Designing a minibinder against aspartate carbamoyltransferase

This site on an Actinomycetota aspartate carbamoyltransferase mixes aromatic and aliphatic side chains with charged ones, spread over helices and loops. The chemical problem is to cover the nonpolar surface while leaving each polar group either a partner or access to water.

Target sequence: MILRNILDIDELNKTQILKIIESTGYFKEVLERDLKKVPALRGKTIVNIFYEPSTRTRTSFELAAKRLSADVLNFSPSSSSLKKGETELDTIRTILAMKADLAVIRHKDSGFVKYISENINIPVINAGDGKHAHPTQALLDLFTIYNHFKSLEKIKIAIVGDILNSRVARSDMLLFKKMDFDVSTVSPSMLLPEDMGYFNTVNFNCIDDIVEQYDVIYMLRMQFERQNKKFYPSVREYNRFFSMNLQRFGRMKKGALLMHPGPVNRGIEIDGRILDMEDDHHERIKISEQVENGVAVRMALLHYLLSNQ

Starting binder, 66 residues: REERLRRYYRRMKRAFRRGDEARALRIAEELFEDMNDSPDNFSAAMKVVIKFDKWAARERRRRARQ

Backbone model:
Amino acid sequence: MILRNILDIDELNKTQILKIIESTGYFKEVLERDLKKVPALRGKTIVNIFYEPSTRTRTSFELAAKRLSADVLNFSPSSSSLKKGETELDTIRTILAMKADLAVIRHKDSGFVKYISENINIPVINAGDGKHAHPTQALLDLFTIYNHFKSLEKIKIAIVGDILNSRVARSDMLLFKKMDFDVSTVSPSMLLPEDMGYFNTVNFNCIDDIVEQYDVIYMLRMQFERQNKKFYPSVREYNRFFSMNLQRFGRMKKGALLMHPGPVNRGIEIDGRILDMEDDHHERIKISEQVENGVAVRMALLHYLLSNQ
Amino acid sequence: REERLRRYYRRMKRAFRRGDEARALRIAEELFEDMNDSPDNFSAAMKVVIKFDKWAARERRRRARQ
């Protein structure tokens, strides 16, 4: 099956996922050469349309496109979804009149990127939509795990934090289920979605219950100032049960990875001293490597979509 | 085509042995352009270039010992 878009992990089969991971590995190695650009998308124009700001993700896609020798345009349209739905599509159609070959779209509303993809005639990559999906983050996370362990068998992963409000958690869990990884969550019960039965995961109420037994401990970003206080624990309560502190870090299984999609709230989900030692602990703390791998994965995706056209 | 890939690999090695690393790089670019018709073909091209880079690194070490 030929992919037209990258909208959600649900739409990828395991064969496609493995091809993307293999291609990512080659792009990563090629980029370590003195000549980092490859002429794969020369003459192509990629537009980044970010209705929700994200400097990290936009920069990652911009660099990926440039290293493939593509032209890049960045747009940050005003997003008021209540009255301007037709206006947002009209804006995209105006941009497409400039002969764009692929659109990378981020939006605060779940389902918006899929809606746009059904109304335009070029490939679309979802760079994040509401609380629904972040497929390129999940793919770079998988690549980081595979590149370290060199195996897809019997990987045990704990995802720690606010599962309910995280598009990263949803996309990771979908992808890891397709890869037959053993996935558990560590989350307050009030921050678990109702549909957790689909993932067939076990939840723990304290990181101490899993820290010594898991191959990957994946910490989610916690945004206490952006959530309803009635449905969110205090920072002190969260730290007691769910944060990665120095003691817990020292108890991690030998060879286990600490991961986070970034940016980290220092002293909330991860102790800042752990972040400060990343340069000395590259084999355990993969947060910077996740950023590097994001560029390689996004190169693989851009090339995959435009080579099949 | 496996034969075409093997030919590119031999051409890059020959250029490198003659001290013409700029030509080896141009041959790698030709390979990328030739194999840019599908993701599978491009991955095969990347594999060949990576193989060449590893061979070239070993060759530089051998020459440094002489």
């Amino acid at each position: 099956m030929i992919l037209r878009n990258i909208l959600d992990i649900d739409e990828l089969n395991k064969t496609q996922i493995l091809k993307i991971i293999e291609s990512t590995g080659y792009f990563k190695e090629v980029l370590e050469r003195d000549l980092k650009k490859v002429p794969a998308l020369r003459g192509k124009t990629i537009v980044n349309i970010f209705y929700e700001p994200s400097t990290r993700t936009r920069t990652s896609f911009e660099l990926a496109a440039k290293r493939l020798s593509a032209d890049v345009l960045n747009f940050s349209p005003s997003s008021s979804s209540l009255k301007k739905g037709e206006t947002e599509l009209d804006t995209i159609r105006t941009i497409l009149a400039m002969k764009a070959d692929l659109a990378v779209i981020r939006h605060k509303d779940s389902g918006f990127v899929k809606y746009i993809s059904e109304n335009i005639n070029i490939p679309v990559i979802n760079a994040g939509d509401g609380k629904h999906a972040h497929p390129t983050q999940a793919l770079l996370d998988l690549f980081t795990i595979y590149n370290h362990f060199k195996s897809l068998e019997k990987i045990k992963i704990a995802i720690v934090g606010d599962i309910l409000n995280s598009r990263v958690a949803r996309s990771d869990m979908l992808l890891f289920k397709k890869m037959d990884f053993d996935v558990s969550t560590v989350s307050p019960s009030m921050l678990l979605p109702e549909d957790m039965g689909y993932f067939n995961t076990v939840n723990f109420n304290c990181i101490d219950d899993i820290v010594e037994q898991y191959d990957v401990i994946y910490m989610l970003r916690m945004q206490f100032e952006r959530q309803n206080k009635k449905f969110y624990p205090s920072v002190r309560e969260y730290n007691r049960f769910f944060s990665m502190n120095l003691q817990r870090f020292g108890r991690m299984k030998k060879g286990a990875l600490l991961m986070h999609p970034g940016p980290v709230n220092r002293g909330i989900e991860i102790d800042g001293r752990i972040l400060d030692m990343e340069d000395d602990h590259h084999e355990r703390i993969k947060i910077s490597e996740q950023v590097e791998n994001g560029v390689a994965v996004r190169m693989a995706l851009l090339h995959y979509l435009l080579s099949n056209q | 085509r496996e034969e075409r890939l093997r030919r590119y690999y031999r051409r890059m090695k020959r250029a490198f042995r003659r001290g013409d690393e700029a030509r080896a790089l141009r041959i790698a670019e030709e390979l990328f352009e030739d194999m840019n018709d599908s993701p599978d073909n491009f991955s095969a091209a990347m594999k060949v270039v990576i193989k060449f880079d590893k061979w070239a690194a070993r060759e530089r070490r051998r020459r440094a010992r002489q």

Every structure described here, and every gain, loss or tie, is a computational estimate rather than a measurement. Each round modifies the best design so far, called the baseline, and is compared with it.

1. Where D37H and F42I are made together, predicted affinity falls sharply. In the baseline, Phe42 on binder helix 3 rests against target Phe27, Val38, Ala40 and His303, while the binder's loop residue Asp37 only grazes target Ser307. The variant cannot be placed reliably on the target. Loss of the aromatic ring is a plausible cause, but the changes are not tested separately, and neither is kept.

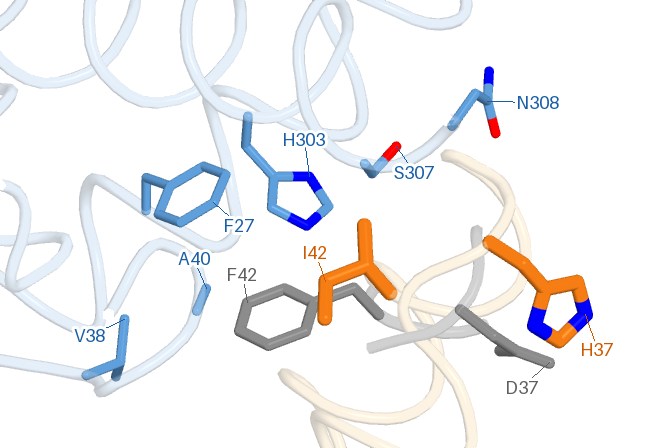
F42I and D37H near target Phe27, Val38, His303 and Ser307, with old side chains gray, new ones orange and target residues blue. Throughout, dashed lines are the polar contacts of just the one model drawn; the text goes by what most predictions agree on, which may be fewer bonds.

2. Once D37T and F42L are combined, binding is expected to drop far below the baseline, and no dependable bound structure emerges. Leucine is hydrophobic but may lack the broad face needed to span target Phe27 and His303. The threonine could also contribute, and both changes are discarded.

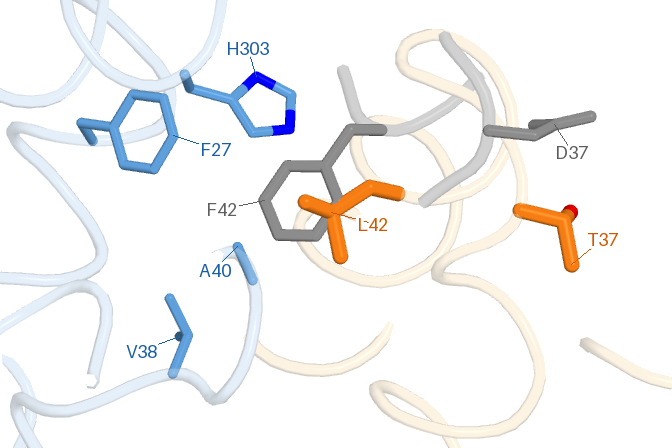
F42L and D37T with target Phe27, Val38, Ala40 and His303.

3. In the N36D variant, predicted recognition is far poorer than in the baseline. The binder's loop residue Asn36 lies against target Ala40 and hydrogen-bonds to its backbone and to target His303. The variant's contacts are uncertain, but aspartate has nearly the same shape, which suggests that the added charge or the missing amide donor is responsible.

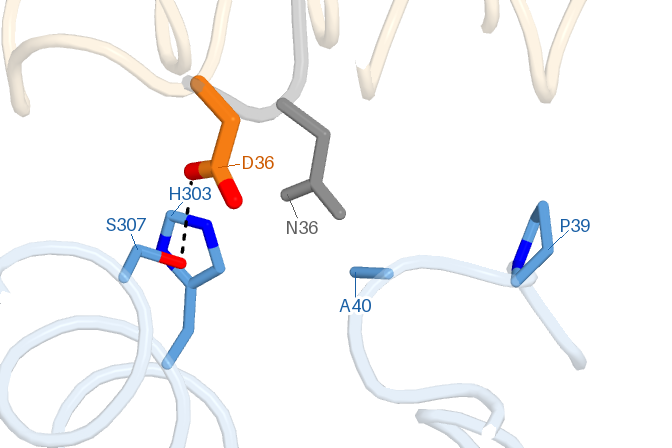
N36D beside target Ala40 and His303.

4. Introducing K54M greatly lowers predicted affinity. Lys54 on binder helix 3 forms a salt bridge with target Glu29. Methionine offers similar reach without the charge, which may explain why the variant finds no convincing placement. Lysine stays.

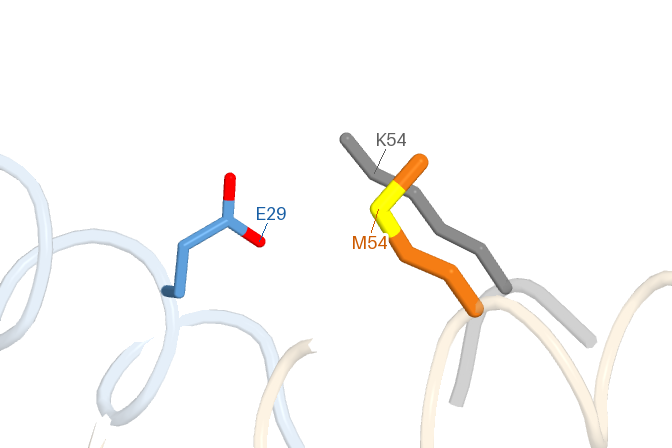
K54M beside target Glu29.

5. For F42Y, the predicted verdict is a roughly equivalent binder. Tyrosine keeps the packing against target Ala40 and His303 and adds a hydrogen bond to the Ala40 backbone. It gives up target Phe27 and Val38, however, and binder Asn36 loses its packing against Ala40. Gain and loss appear to cancel, and the baseline retains phenylalanine.

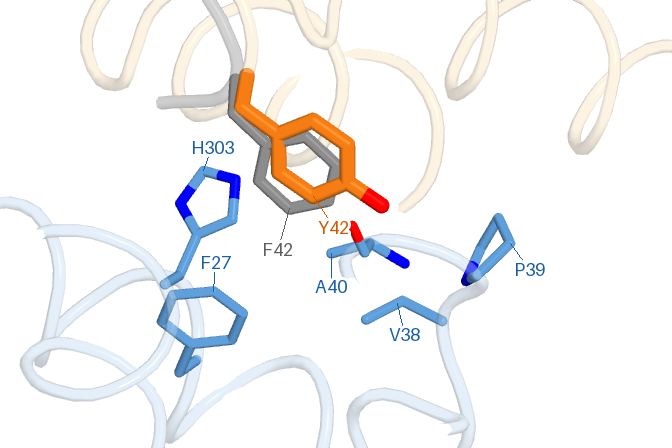
F42Y among target Phe27, Val38, Ala40 and His303.

6. Consider M46W, which is predicted to worsen binding. Met46 on binder helix 3 fits against target Tyr26, Phe27 and Val30. The variant's position is unresolved, but a bulky, rigid indole probably adapts to this patch less readily than flexible methionine. The change is dropped.

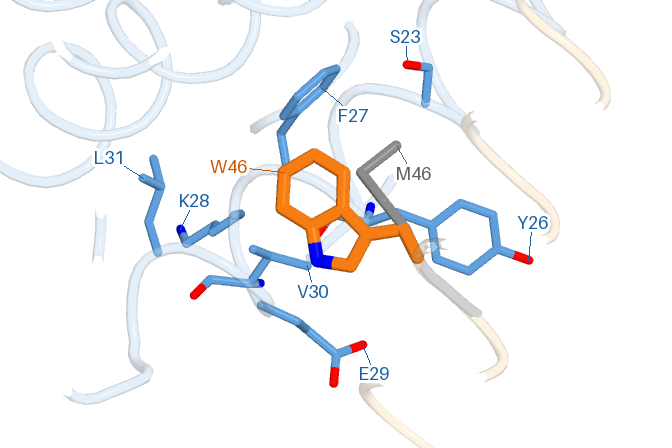
M46W overlaid on the earlier design's pose, with target Tyr26, Phe27 and Val30.

7. Where F42V is made, computed affinity drops steeply, and the complex is no longer well defined. This change isolates binder position 42. Valine is probably too small to cover target Phe27, Val38, Ala40 and His303. Together with the tolerated tyrosine, this points to a preference for an aromatic ring.

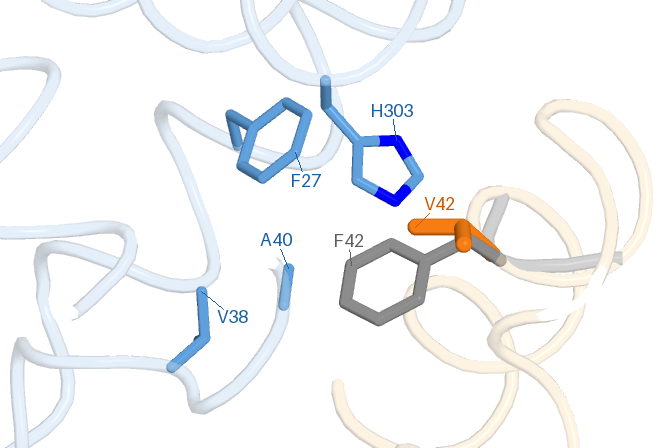
F42V overlaid on the earlier design's pose, with target Phe27, Val38, Ala40 and His303.

8. Once D53H is made, binding is expected to decrease from the baseline. Asp53 on binder helix 3 lies against target Arg33 and forms a salt bridge with it. No contacts can be assigned with confidence to histidine, but this mostly neutral side chain is unlikely to replace the charge pairing. Aspartate remains.

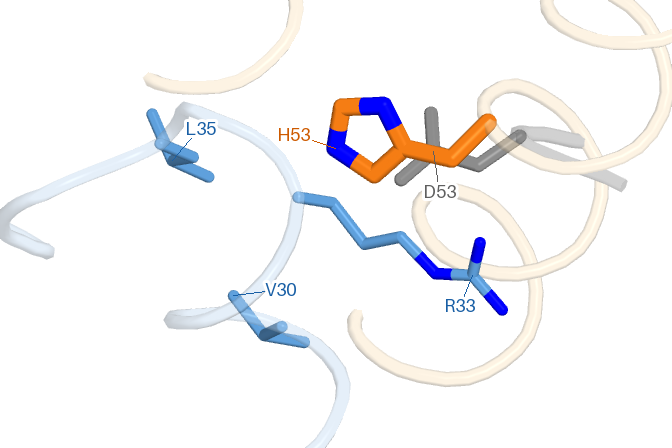
D53H near target Val30, Arg33 and Leu35.

9. In the variant with P39N and I50R, modelled recognition is poorer than in the baseline. On binder helix 3, Pro39 meets target Tyr304, Ser307 and Asn308, and Ile50 meets target Tyr26 and Glu29. Both changes put polar groups at packing positions, so either could be at fault. The variant has no trustworthy bound arrangement and is set aside.

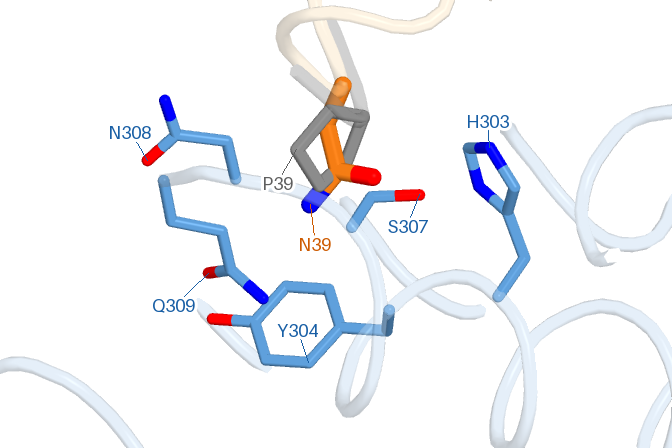
P39N near target Tyr304, Ser307 and Asn308.

10. Introducing L25I keeps predicted affinity about level. Leu25 on binder helix 2 scarcely reaches target Arg33, whereas isoleucine settles against target Leu35. That contact seems to add little, and leucine is retained.

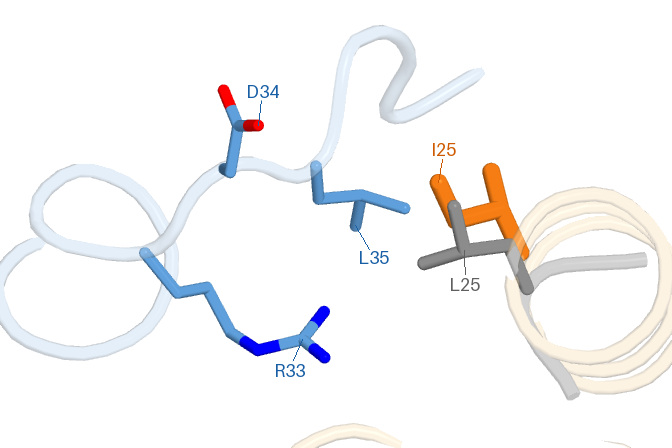
L25I beside target Arg33 and Leu35.

11. For V49F, the computed verdict is an impaired binder. Val49 on binder helix 3 sits against target Arg33. A phenyl ring may crowd that arginine, although the variant's geometry is too uncertain to show this. The starting design is still the baseline.

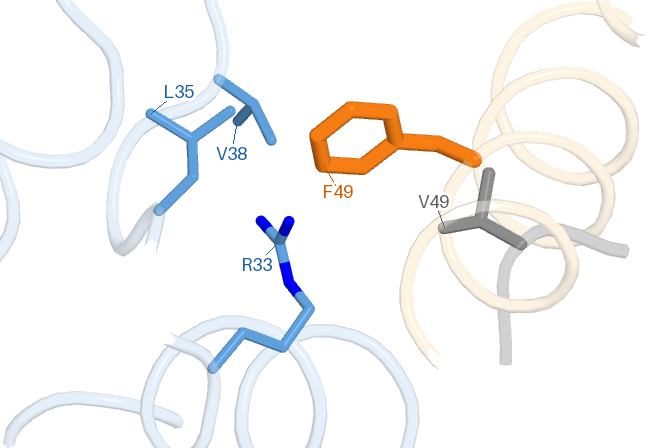
V49F near target Arg33, Leu35 and Val38.

12. Consider E29W, which is predicted to improve binding. Glu29 on binder helix 2 only brushes target Leu35, but tryptophan lies against target Val38 and Pro39. The broad indole probably shields nonpolar loop surface that a carboxylate is poorly suited to cover. E29W enters the baseline.

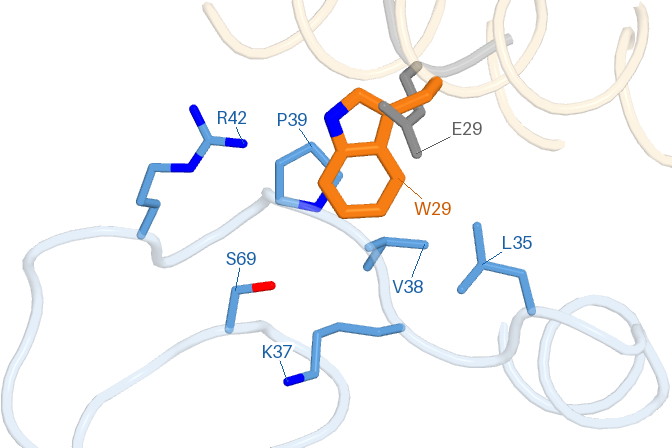
E29W with target Leu35, Lys37, Val38 and Pro39.

13. Where L25E is made, predicted affinity climbs. Leucine's marginal contact with target Arg33 becomes a salt bridge, and glutamate also rests against target Leu35. Isoleucine reaches Leu35 without benefit in round 10, so charge is the likelier source of the gain, though the baselines differ. L25E is carried forward.

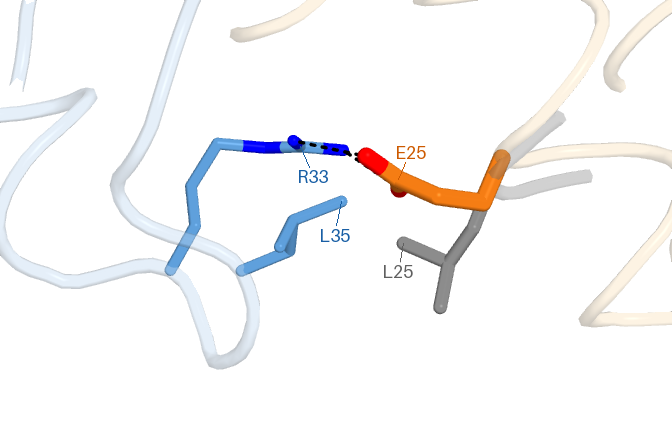
L25E beside target Arg33 and Leu35.

14. Once P39V and S43I are combined, binding is expected to rise far above the baseline. Binder Pro39 touches target Tyr304 and Ser307 at this stage. Valine instead packs against target His303 and Tyr304, and its backbone hydrogen-bonds to that of target Asn308. Along helix 3, Ile43 keeps serine's contact with target Tyr26 and adds target Ser23, while binder Ser38 gains contact with Asn308. Replacing proline frees a backbone NH and isoleucine supplies more nonpolar surface, so either or both may help. The pair joins the baseline.

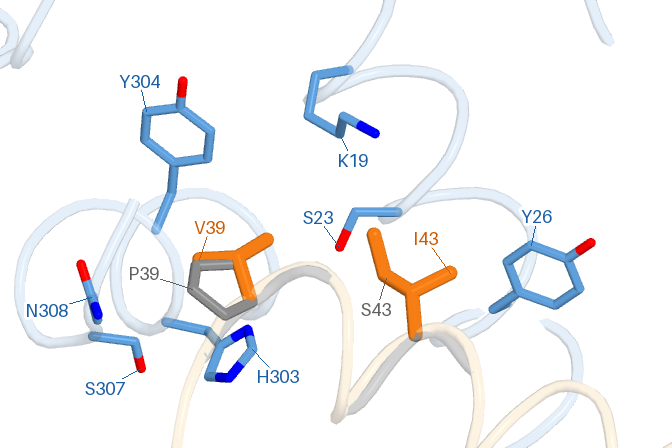
P39V and S43I with target Ser23, Tyr26, His303, Tyr304 and Asn308.

15. In the V39L variant, predicted recognition about equals the baseline. Leucine preserves the contact with target Tyr304 and the backbone bond to target Asn308. It loses target His303, and binder Ser38 no longer packs against Asn308. The backbone bond may therefore matter more than the exact aliphatic shape. Valine stays.

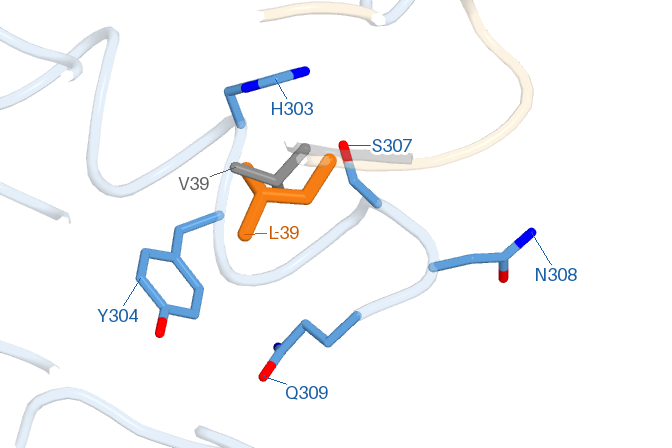
V39L near target His303, Tyr304 and Asn308.

16. Introducing F32Y and K47R leaves predicted affinity about the same. On binder helix 2, tyrosine covers target Val38 and Pro39 as phenylalanine does, and on helix 3, arginine takes over lysine's contact with target Tyr26. These conservative changes seem to offer nothing new, and neither is adopted.

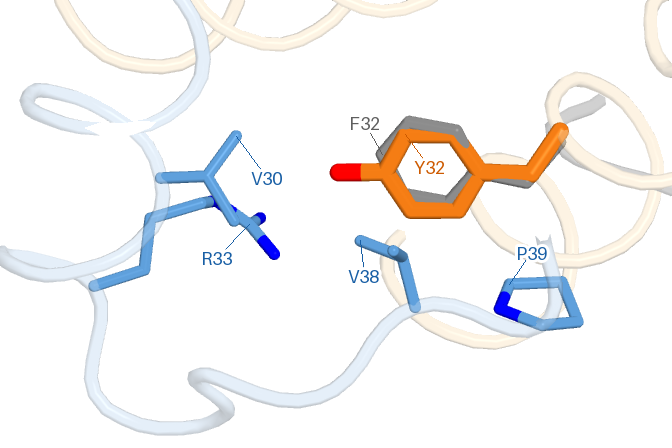
F32Y near target Val38 and Pro39.

The best design carries L25E, E29W, P39V and S43I. Its interface is modelled with confidence, and it is predicted to bind far better than the start.

Final sequence: REERLRRYYRRMKRAFRRGDEARAERIAWELFEDMNDSVDNFIAAMKVVIKFDKWAARERRRRARQ

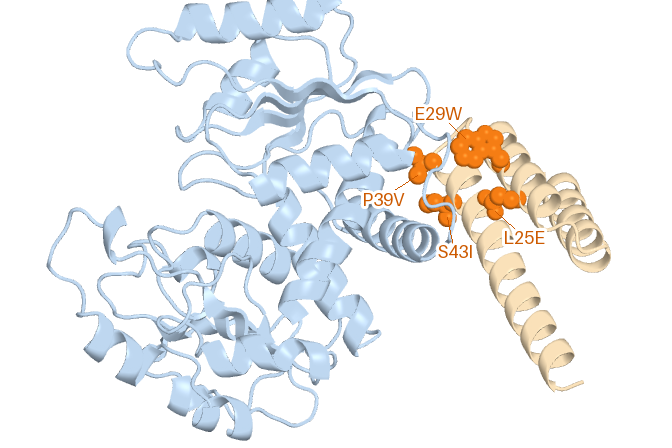
The final complex, with the target pale blue, the binder pale orange and side chains that differ from the start as orange spheres.

The predictions favor a nonpolar face on binder helix 3, with an aromatic ring at 42 beside target Ala40 and His303, flexible methionine at 46 and compact valine at 49. They also favor valine or leucine at binder position 39, bonded through its backbone to target Asn308, in combination with isoleucine at 43. On binder helix 2, tryptophan at 29 and an aromatic ring at 32 cover target Val38 and Pro39.

Around this core, the predictions favor asparagine at binder position 36 for the target Ala40 backbone, and carboxylates at binder positions 25 and 53 for target Arg33. Lysine is preferred to methionine at binder position 54, although its salt bridge is absent from the final model. The binder changes to avoid are a small aliphatic residue at 42, bulky rings at 46 or 49, aspartate at 36, and loss of charge at 53 or 54.